Substitutions in an antibody Fv modelled against an Aurunvirus tail assembly chaperone

The antibody Fv covered a largely helical surface of the Aurunvirus tail assembly chaperone, where nonpolar side chains lay among polar and charged ones, together with the adjoining loops. None of these binders was made or assayed; all structures and binding effects were computed.

Target sequence: MATSKMTRSSVEETAAAEVNNGFDFGEPEVVPVEIATGKFLYLKEPCADDLMAIAAINDDQKLTEIEATLQTICILHSPEVGGKKLSMRDAKRLTARHLKKIGEAMSVLLGSDE

Starting Fv: VH: QVQLQQSGPELVKPGASVKISCKASGYSHTFDKTSWVKQRPGEGPEWIGRILQLNDSTSSTGKFKDKATLTADKSSNTAYIHLSSLTSEDSAVYFCARKLLFMPTEYWGQGTTLTVSS VL: DIQMTQSPASLSASVGEAVTITCRLSENLEDQLAWYQQKQGKSPQLLVYRASFLAEGVPSRFSGSGSGTQFSLKINSLQPEDFGTYYCQHYNVNHATFGGGTKLEIK

Heavy- and light-chain residues carry the prefixes H: and L:, and target residues carry none. Numbering is sequential along each chain rather than by an antibody scheme. Each mutant was built from, and compared with, the template, meaning the best design up to that point.

Mutant 1. The predicted outcome for H:Y27S+L:N94G, relative to the starting template, was little change. H:Y27 in CDR-H1 had rested against G111, and L:N94 in CDR-L3 against Q61. The smaller serine and glycine only grazed S112 and Q61, respectively. H:S59 gained a hydrogen bond to Q61, while L:E30 came close to the like-charged E67. Neither original side chain appeared essential against these target loops, and the template was kept.

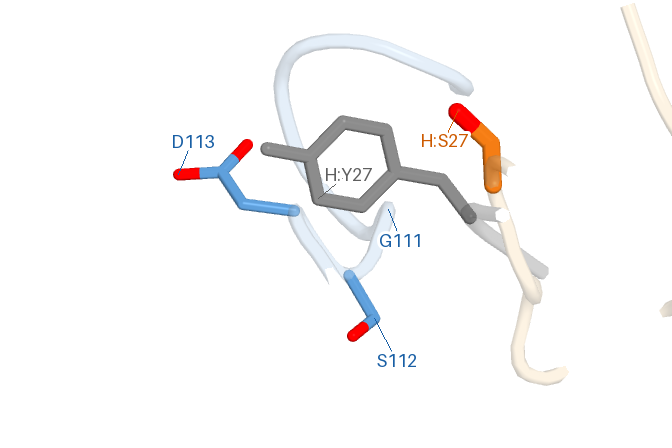
H:Y27S near target G111, S112 and D113, with the old side chain gray, the new one orange and target residues blue. Dashes in these pictures mark polar contacts in a single prediction; the text follows the consensus of the predictions, so the two can differ.

Mutant 2. Modelled binding strength for H:K33R+L:Y91F was far lower than for the template. H:K33 had formed a salt bridge with E65, whereas the arginine hydrogen-bonded to N58 instead. Position L:91 lay against E65 with or without its hydroxyl, and H:Y27 lost touch with G111. The bulkier arginine may have fitted poorly, but the two substitutions were not separated, and both were discarded.

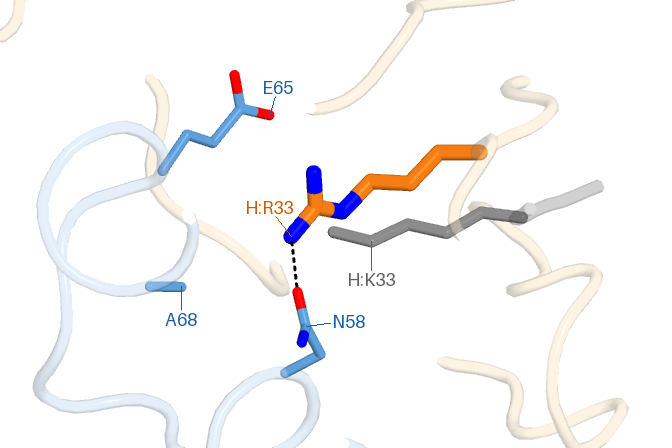
H:K33R with target N58, E65 and A68.

Mutant 3. Bearing H:H29L+H:F102L, the Fv was predicted to bind much less strongly. In the template, H:H29 lay against S107, and H:F102 in CDR-H3 filled a mostly nonpolar patch formed by T72, I73, L76, G103 and M106. The mutant could not be placed reliably on the target, so no new contacts could explain the loss or assign it to either leucine. The template stood.

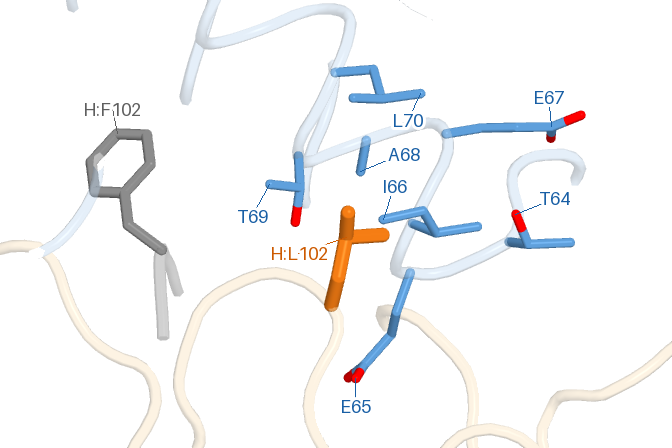
H:F102L, with the mutant laid onto the template's pose, near target T64 through L70.

Mutant 4. Next came H:L52F+H:M103L, for which predicted affinity improved. In CDR-H2, the phenylalanine lay against N58 as the leucine had, offering a broader, flatter face. In CDR-H3, H:M103 had touched G103 and E104, and the leucine shifted toward K100 while keeping G103. H:N55 gained contact with A55, and H:Y27 left G111. H:K33 traded its E65 salt bridge for packing against N58, so losing that bridge alone probably did not explain mutant 2. Closer nonpolar packing may have helped, though neither substitution could be credited alone. Both entered the template.

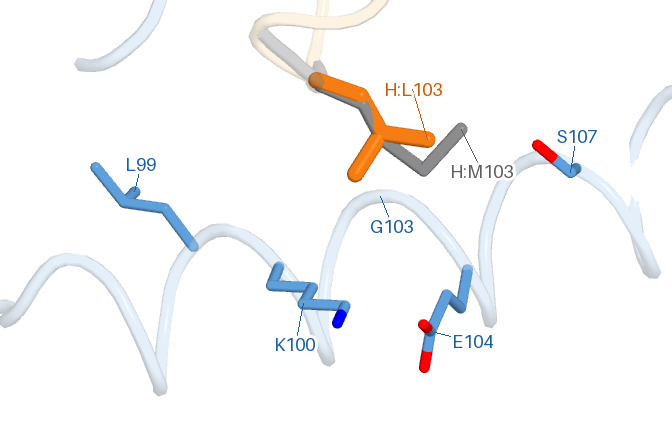
H:M103L with target K100, G103, E104 and S107.

Mutant 5. H:L54T+L:R50N appeared to diminish predicted affinity sharply. H:L54 in CDR-H2 had nestled against L51, I54 and A55 on a target helix, and L:R50 in CDR-L2 had lain along I66. Both replacements were shorter and polar, so they would be expected to cover those hydrophobic residues less well. This remained conjecture because no dependable model of the complex emerged. Neither was retained.

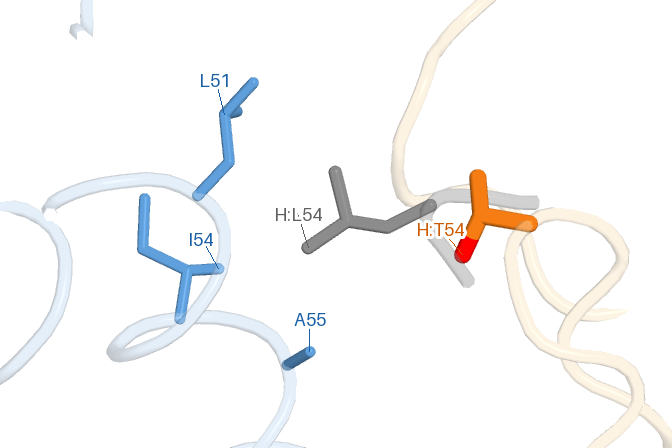
H:L54T with target L51, I54 and A55.

Mutant 6. The computed outcome for H:L100F, set against the template, was a gain. The leucine in CDR-H3 had made no consistent contact with the target, whereas the phenylalanine reached M106 and S107. L:V93 also picked up contact with L63. The larger ring presumably bridged a gap to the helix, where the flexible, nonpolar methionine would suit an aromatic partner. Here the gain could be assigned to a single substitution, which was carried forward.

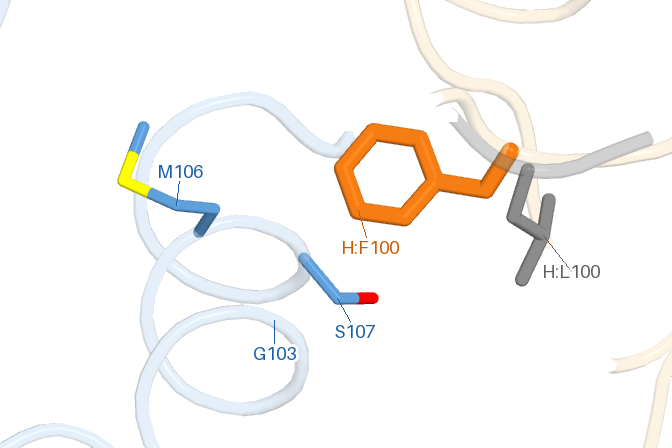
H:L100F with target G103, M106 and S107.

Mutant 7. Predicted binding for H:F100L+L:V93H fell far below that of the template. Restoring leucine at H:100 gave up the packing on M106 and S107. L:V93 had sat against N58, D59, D60 and L63; the histidine hydrogen-bonded to the backbone of N58, D60 and L63 and extended to E65 and A68. L:N94 lost its hydrogen bond to Q61, and L:E30 moved away from E67. The histidine's new bonds evidently did not offset the reversion, and burying a larger polar group may have added a cost. The template was unchanged.

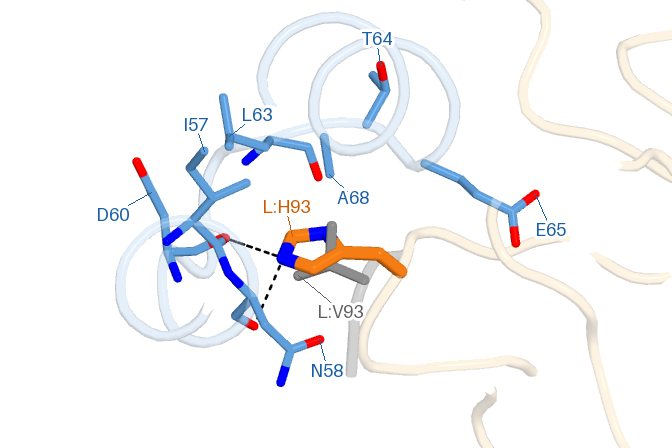
L:V93H with target N58, D60, L63, E65 and A68.

Mutant 8. With H:F102H, the Fv was expected to bind the target far more weakly. The phenylalanine had contacted T72, I73 and M106, while the histidine lay only against G103. H:F100 slipped from S107 and L:V93 from L63, although H:F31 gained M106. As the sole substitution, it suggested that a polar ring was a poor match for this patch, where it would shed water with few hydrogen-bond partners in return. It was not kept.

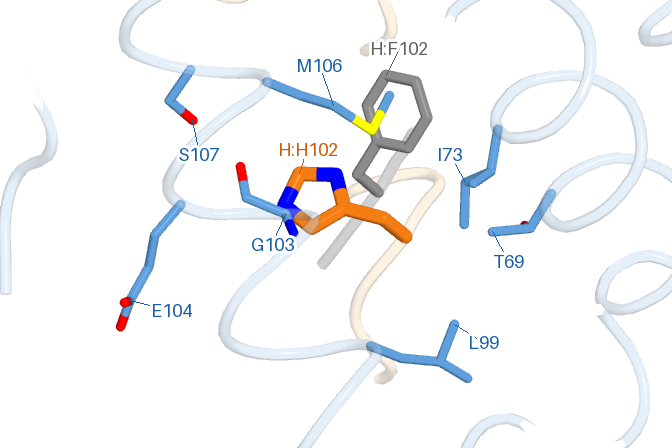
H:F102H with target I73, G103, M106 and S107.

Mutant 9. H:F52K+H:F102Y was then modelled, and its predicted affinity worsened greatly. Lysine put a flexible, charged chain in place of the ring that lay on N58, and tyrosine added a hydroxyl to the ring facing T72, I73 and M106. Either could have disturbed the packing, but the binding orientation was too uncertain to tell. Both phenylalanines stayed in the template.

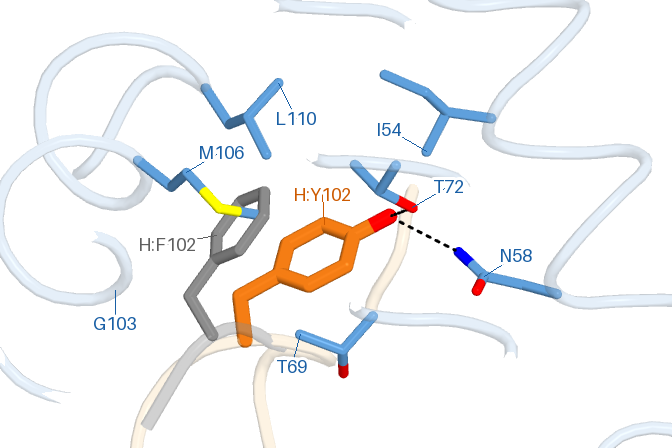
H:F102Y with target T69, T72, G103 and M106.

Mutant 10. H:F100L+L:E30Q seemed to reduce modelled affinity. The leucine again failed to engage M106 and S107. Glutamine at L:30 in CDR-L1 removed the negative charge near E67 but did no more than brush T64. H:H29 lost its hydrogen bond to S107, and H:L101 lost contact with N58 and T72. Any relief of repulsion apparently fell short of replacing the aromatic packing, in keeping with mutant 6. The template was retained.

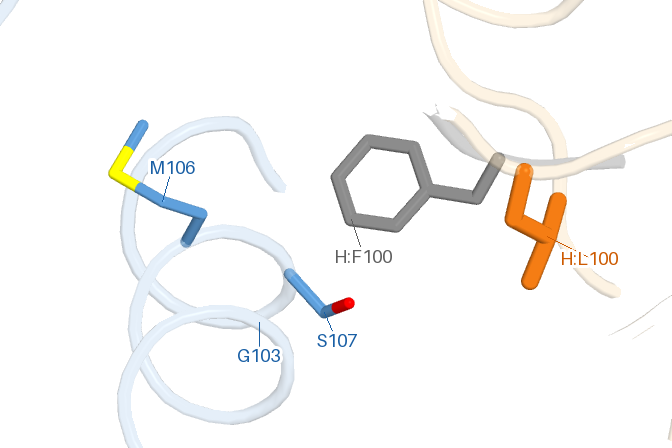
H:F100L with target G103, M106 and S107.

Mutant 11. For H:H29S+H:F102Y, the predicted outcome relative to the template was a large loss. H:H29 had both touched and hydrogen-bonded to S107, whereas the short serine held no lasting contact. The tyrosine left I73 and M106 and merely skimmed T69 and T72. H:Y27 moved onto S107, but H:F100 lost M106 and H:K33 lost N58. The result was consistent with poor tolerance of polar groups at H:102, although the serine could also have been responsible. Neither was adopted.

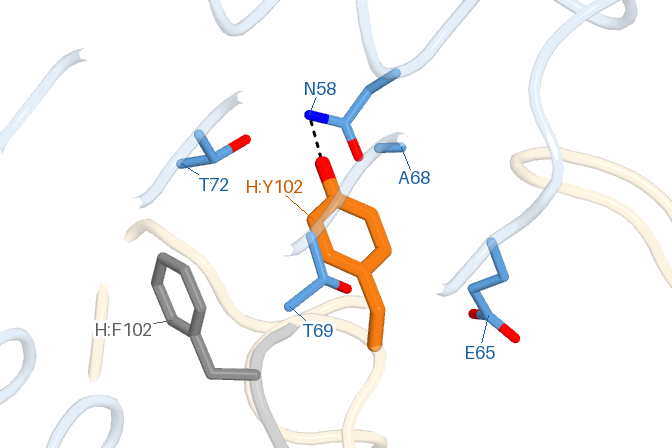
H:F102Y, with the template laid onto the mutant's pose, near target E65, A68, T69 and T72.

Mutant 12. Computed binding strength for H:K99R+L:R50L was much lower than the template's. H:K99 in CDR-H3 had formed a salt bridge with E65, which the arginine scarcely touched despite carrying the same charge. Leucine at L:50, though hydrophobic, did not maintain the contact with I66. H:N55 gained a hydrogen bond to D59, while L:N94 lost its bond to Q61. Reach and shape may have mattered more than chemical class at one or both sites. The template was left as it was.

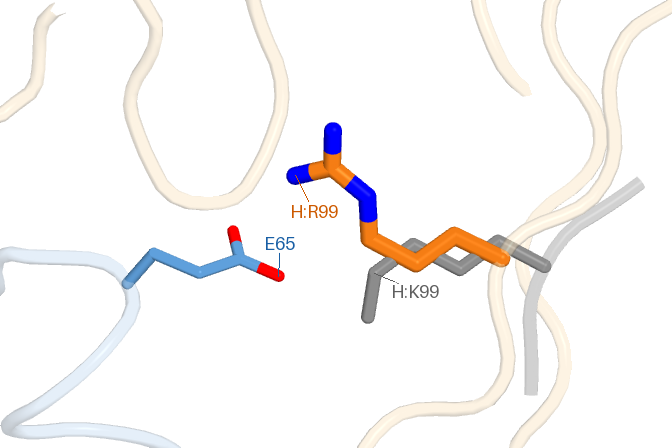
H:K99R with target E65.

Mutant 13. Carrying H:S28Q+L:V93R, the Fv was predicted to bind far less tightly. Position H:28 kept its hydrogen bond to S112, which involved only backbone atoms. Like the earlier histidine, arginine at L:93 bonded to the backbone of N58, D60 and L63 and stretched beyond the valine's site to E65 and A68. Meanwhile H:R50 lost its salt bridge with D59 and its bond to the N58 backbone, and H:K33 left N58, although H:N55 bonded to D59. A bulky residue at L:93 may have displaced these neighbors, but its effect was not isolated. The mutant was set aside.

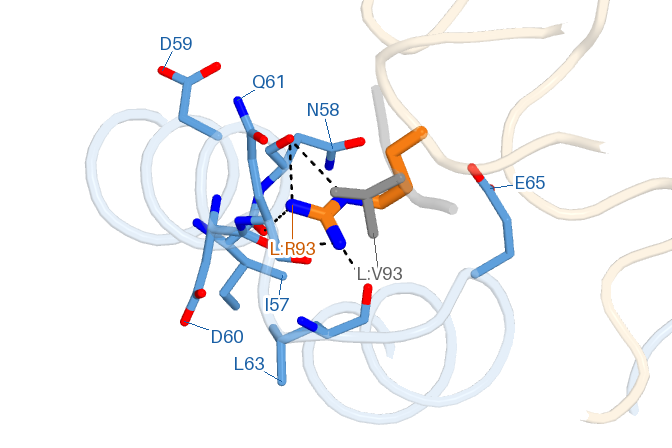
L:V93R with target N58, D59, D60, L63 and E65.

Mutant 14. L:N94S was examined alone, and predicted affinity was essentially maintained. The asparagine had packed against and hydrogen-bonded to Q61, whereas the serine was only marginally in contact. As with glycine in mutant 1, weakening this interaction mattered little, perhaps because water could satisfy the loop glutamine equally well. The template kept its asparagine.

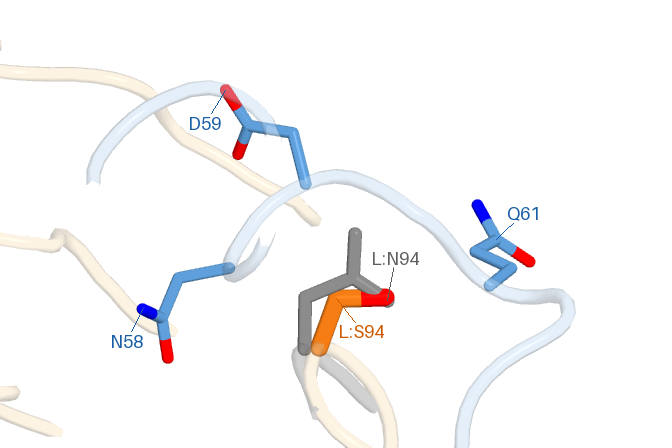
L:N94S with target N58, D59 and Q61.

Mutant 15. H:F102L+L:Q32E appeared to enhance predicted affinity. The leucine kept T72 and M106 and exchanged I73 for T69, preserving a nonpolar fit. L:Q32 in CDR-L1 had touched only T64; the glutamate also lay against E65 and I66 and hydrogen-bonded to their backbone. A carboxylate is well suited to accept bonds from free backbone amides at the start of a helix. H:N55 bonded to D59, L:N92 bonded to the Q61 backbone and H:L103 reached E104, while H:R50 and H:L101 let go of N58. H:F102L had also been part of mutant 3, so that loss may have reflected H:H29L or the different background. The two substitutions were adopted together, their separate contributions unresolved.

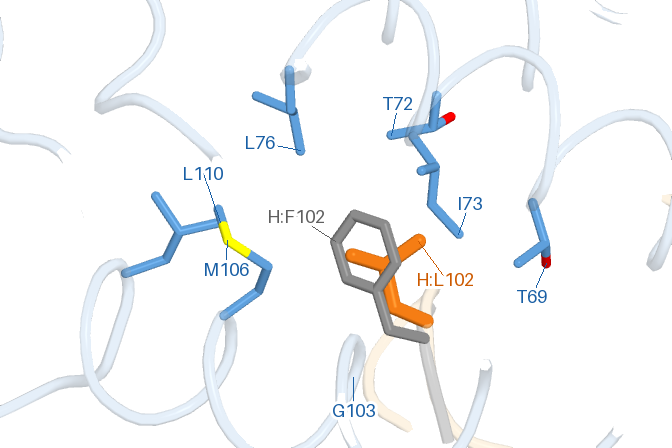
H:F102L with target T69, T72, I73 and M106.

Mutant 15 was the best design overall and was predicted, with a confidently modelled interface, to bind far better than the starting Fv. It carried H:L52F+H:L100F+H:F102L+H:M103L+L:Q32E.

Final Fv: VH: QVQLQQSGPELVKPGASVKISCKASGYSHTFDKTSWVKQRPGEGPEWIGRIFQLNDSTSSTGKFKDKATLTADKSSNTAYIHLSSLTSEDSAVYFCARKFLLLPTEYWGQGTTLTVSS VL: DIQMTQSPASLSASVGEAVTITCRLSENLEDELAWYQQKQGKSPQLLVYRASFLAEGVPSRFSGSGSGTQFSLKINSLQPEDFGTYYCQHYNVNHATFGGGTKLEIK

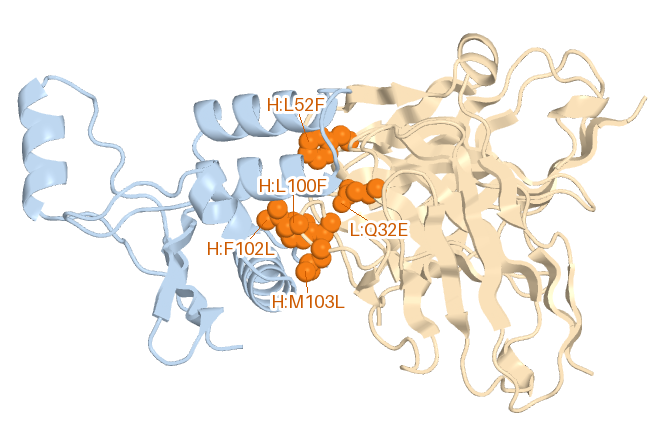
The final complex, with the target pale blue, the Fv pale orange and side chains differing from the start shown as orange spheres.

Taken together, the predictions favored nonpolar coverage of the target's helices. The clearest evidence supported phenylalanine at H:100, large enough to reach M106 and S107, and a hydrophobic residue at H:102, either phenylalanine or leucine in the final setting, against T72 and M106. The best design also placed H:F31, H:F52 and H:L54 over the helix bearing L51, I54 and A55, and H:L103 against G103 and E104.

Around this core, the favored design paired positive side chains with target acids (H:R50 with D59, H:K99 with E65) and L:E56 with K100. It also set H:H29 against S107, the long L:R50 along I66, and the L:E32 carboxylate on the backbone of E65 and I66. Support for these came from contacts or paired substitutions only. H:27 and L:94 tolerated smaller residues.

The predictions disfavored histidine at H:102 and a return to leucine at H:100. Less certainly, they argued against tyrosine at H:102, bulky polar residues at L:93, replacement of H:H29, polar residues at H:52 or H:54, shorter side chains at L:50, and arginine in place of H:K33 or H:K99.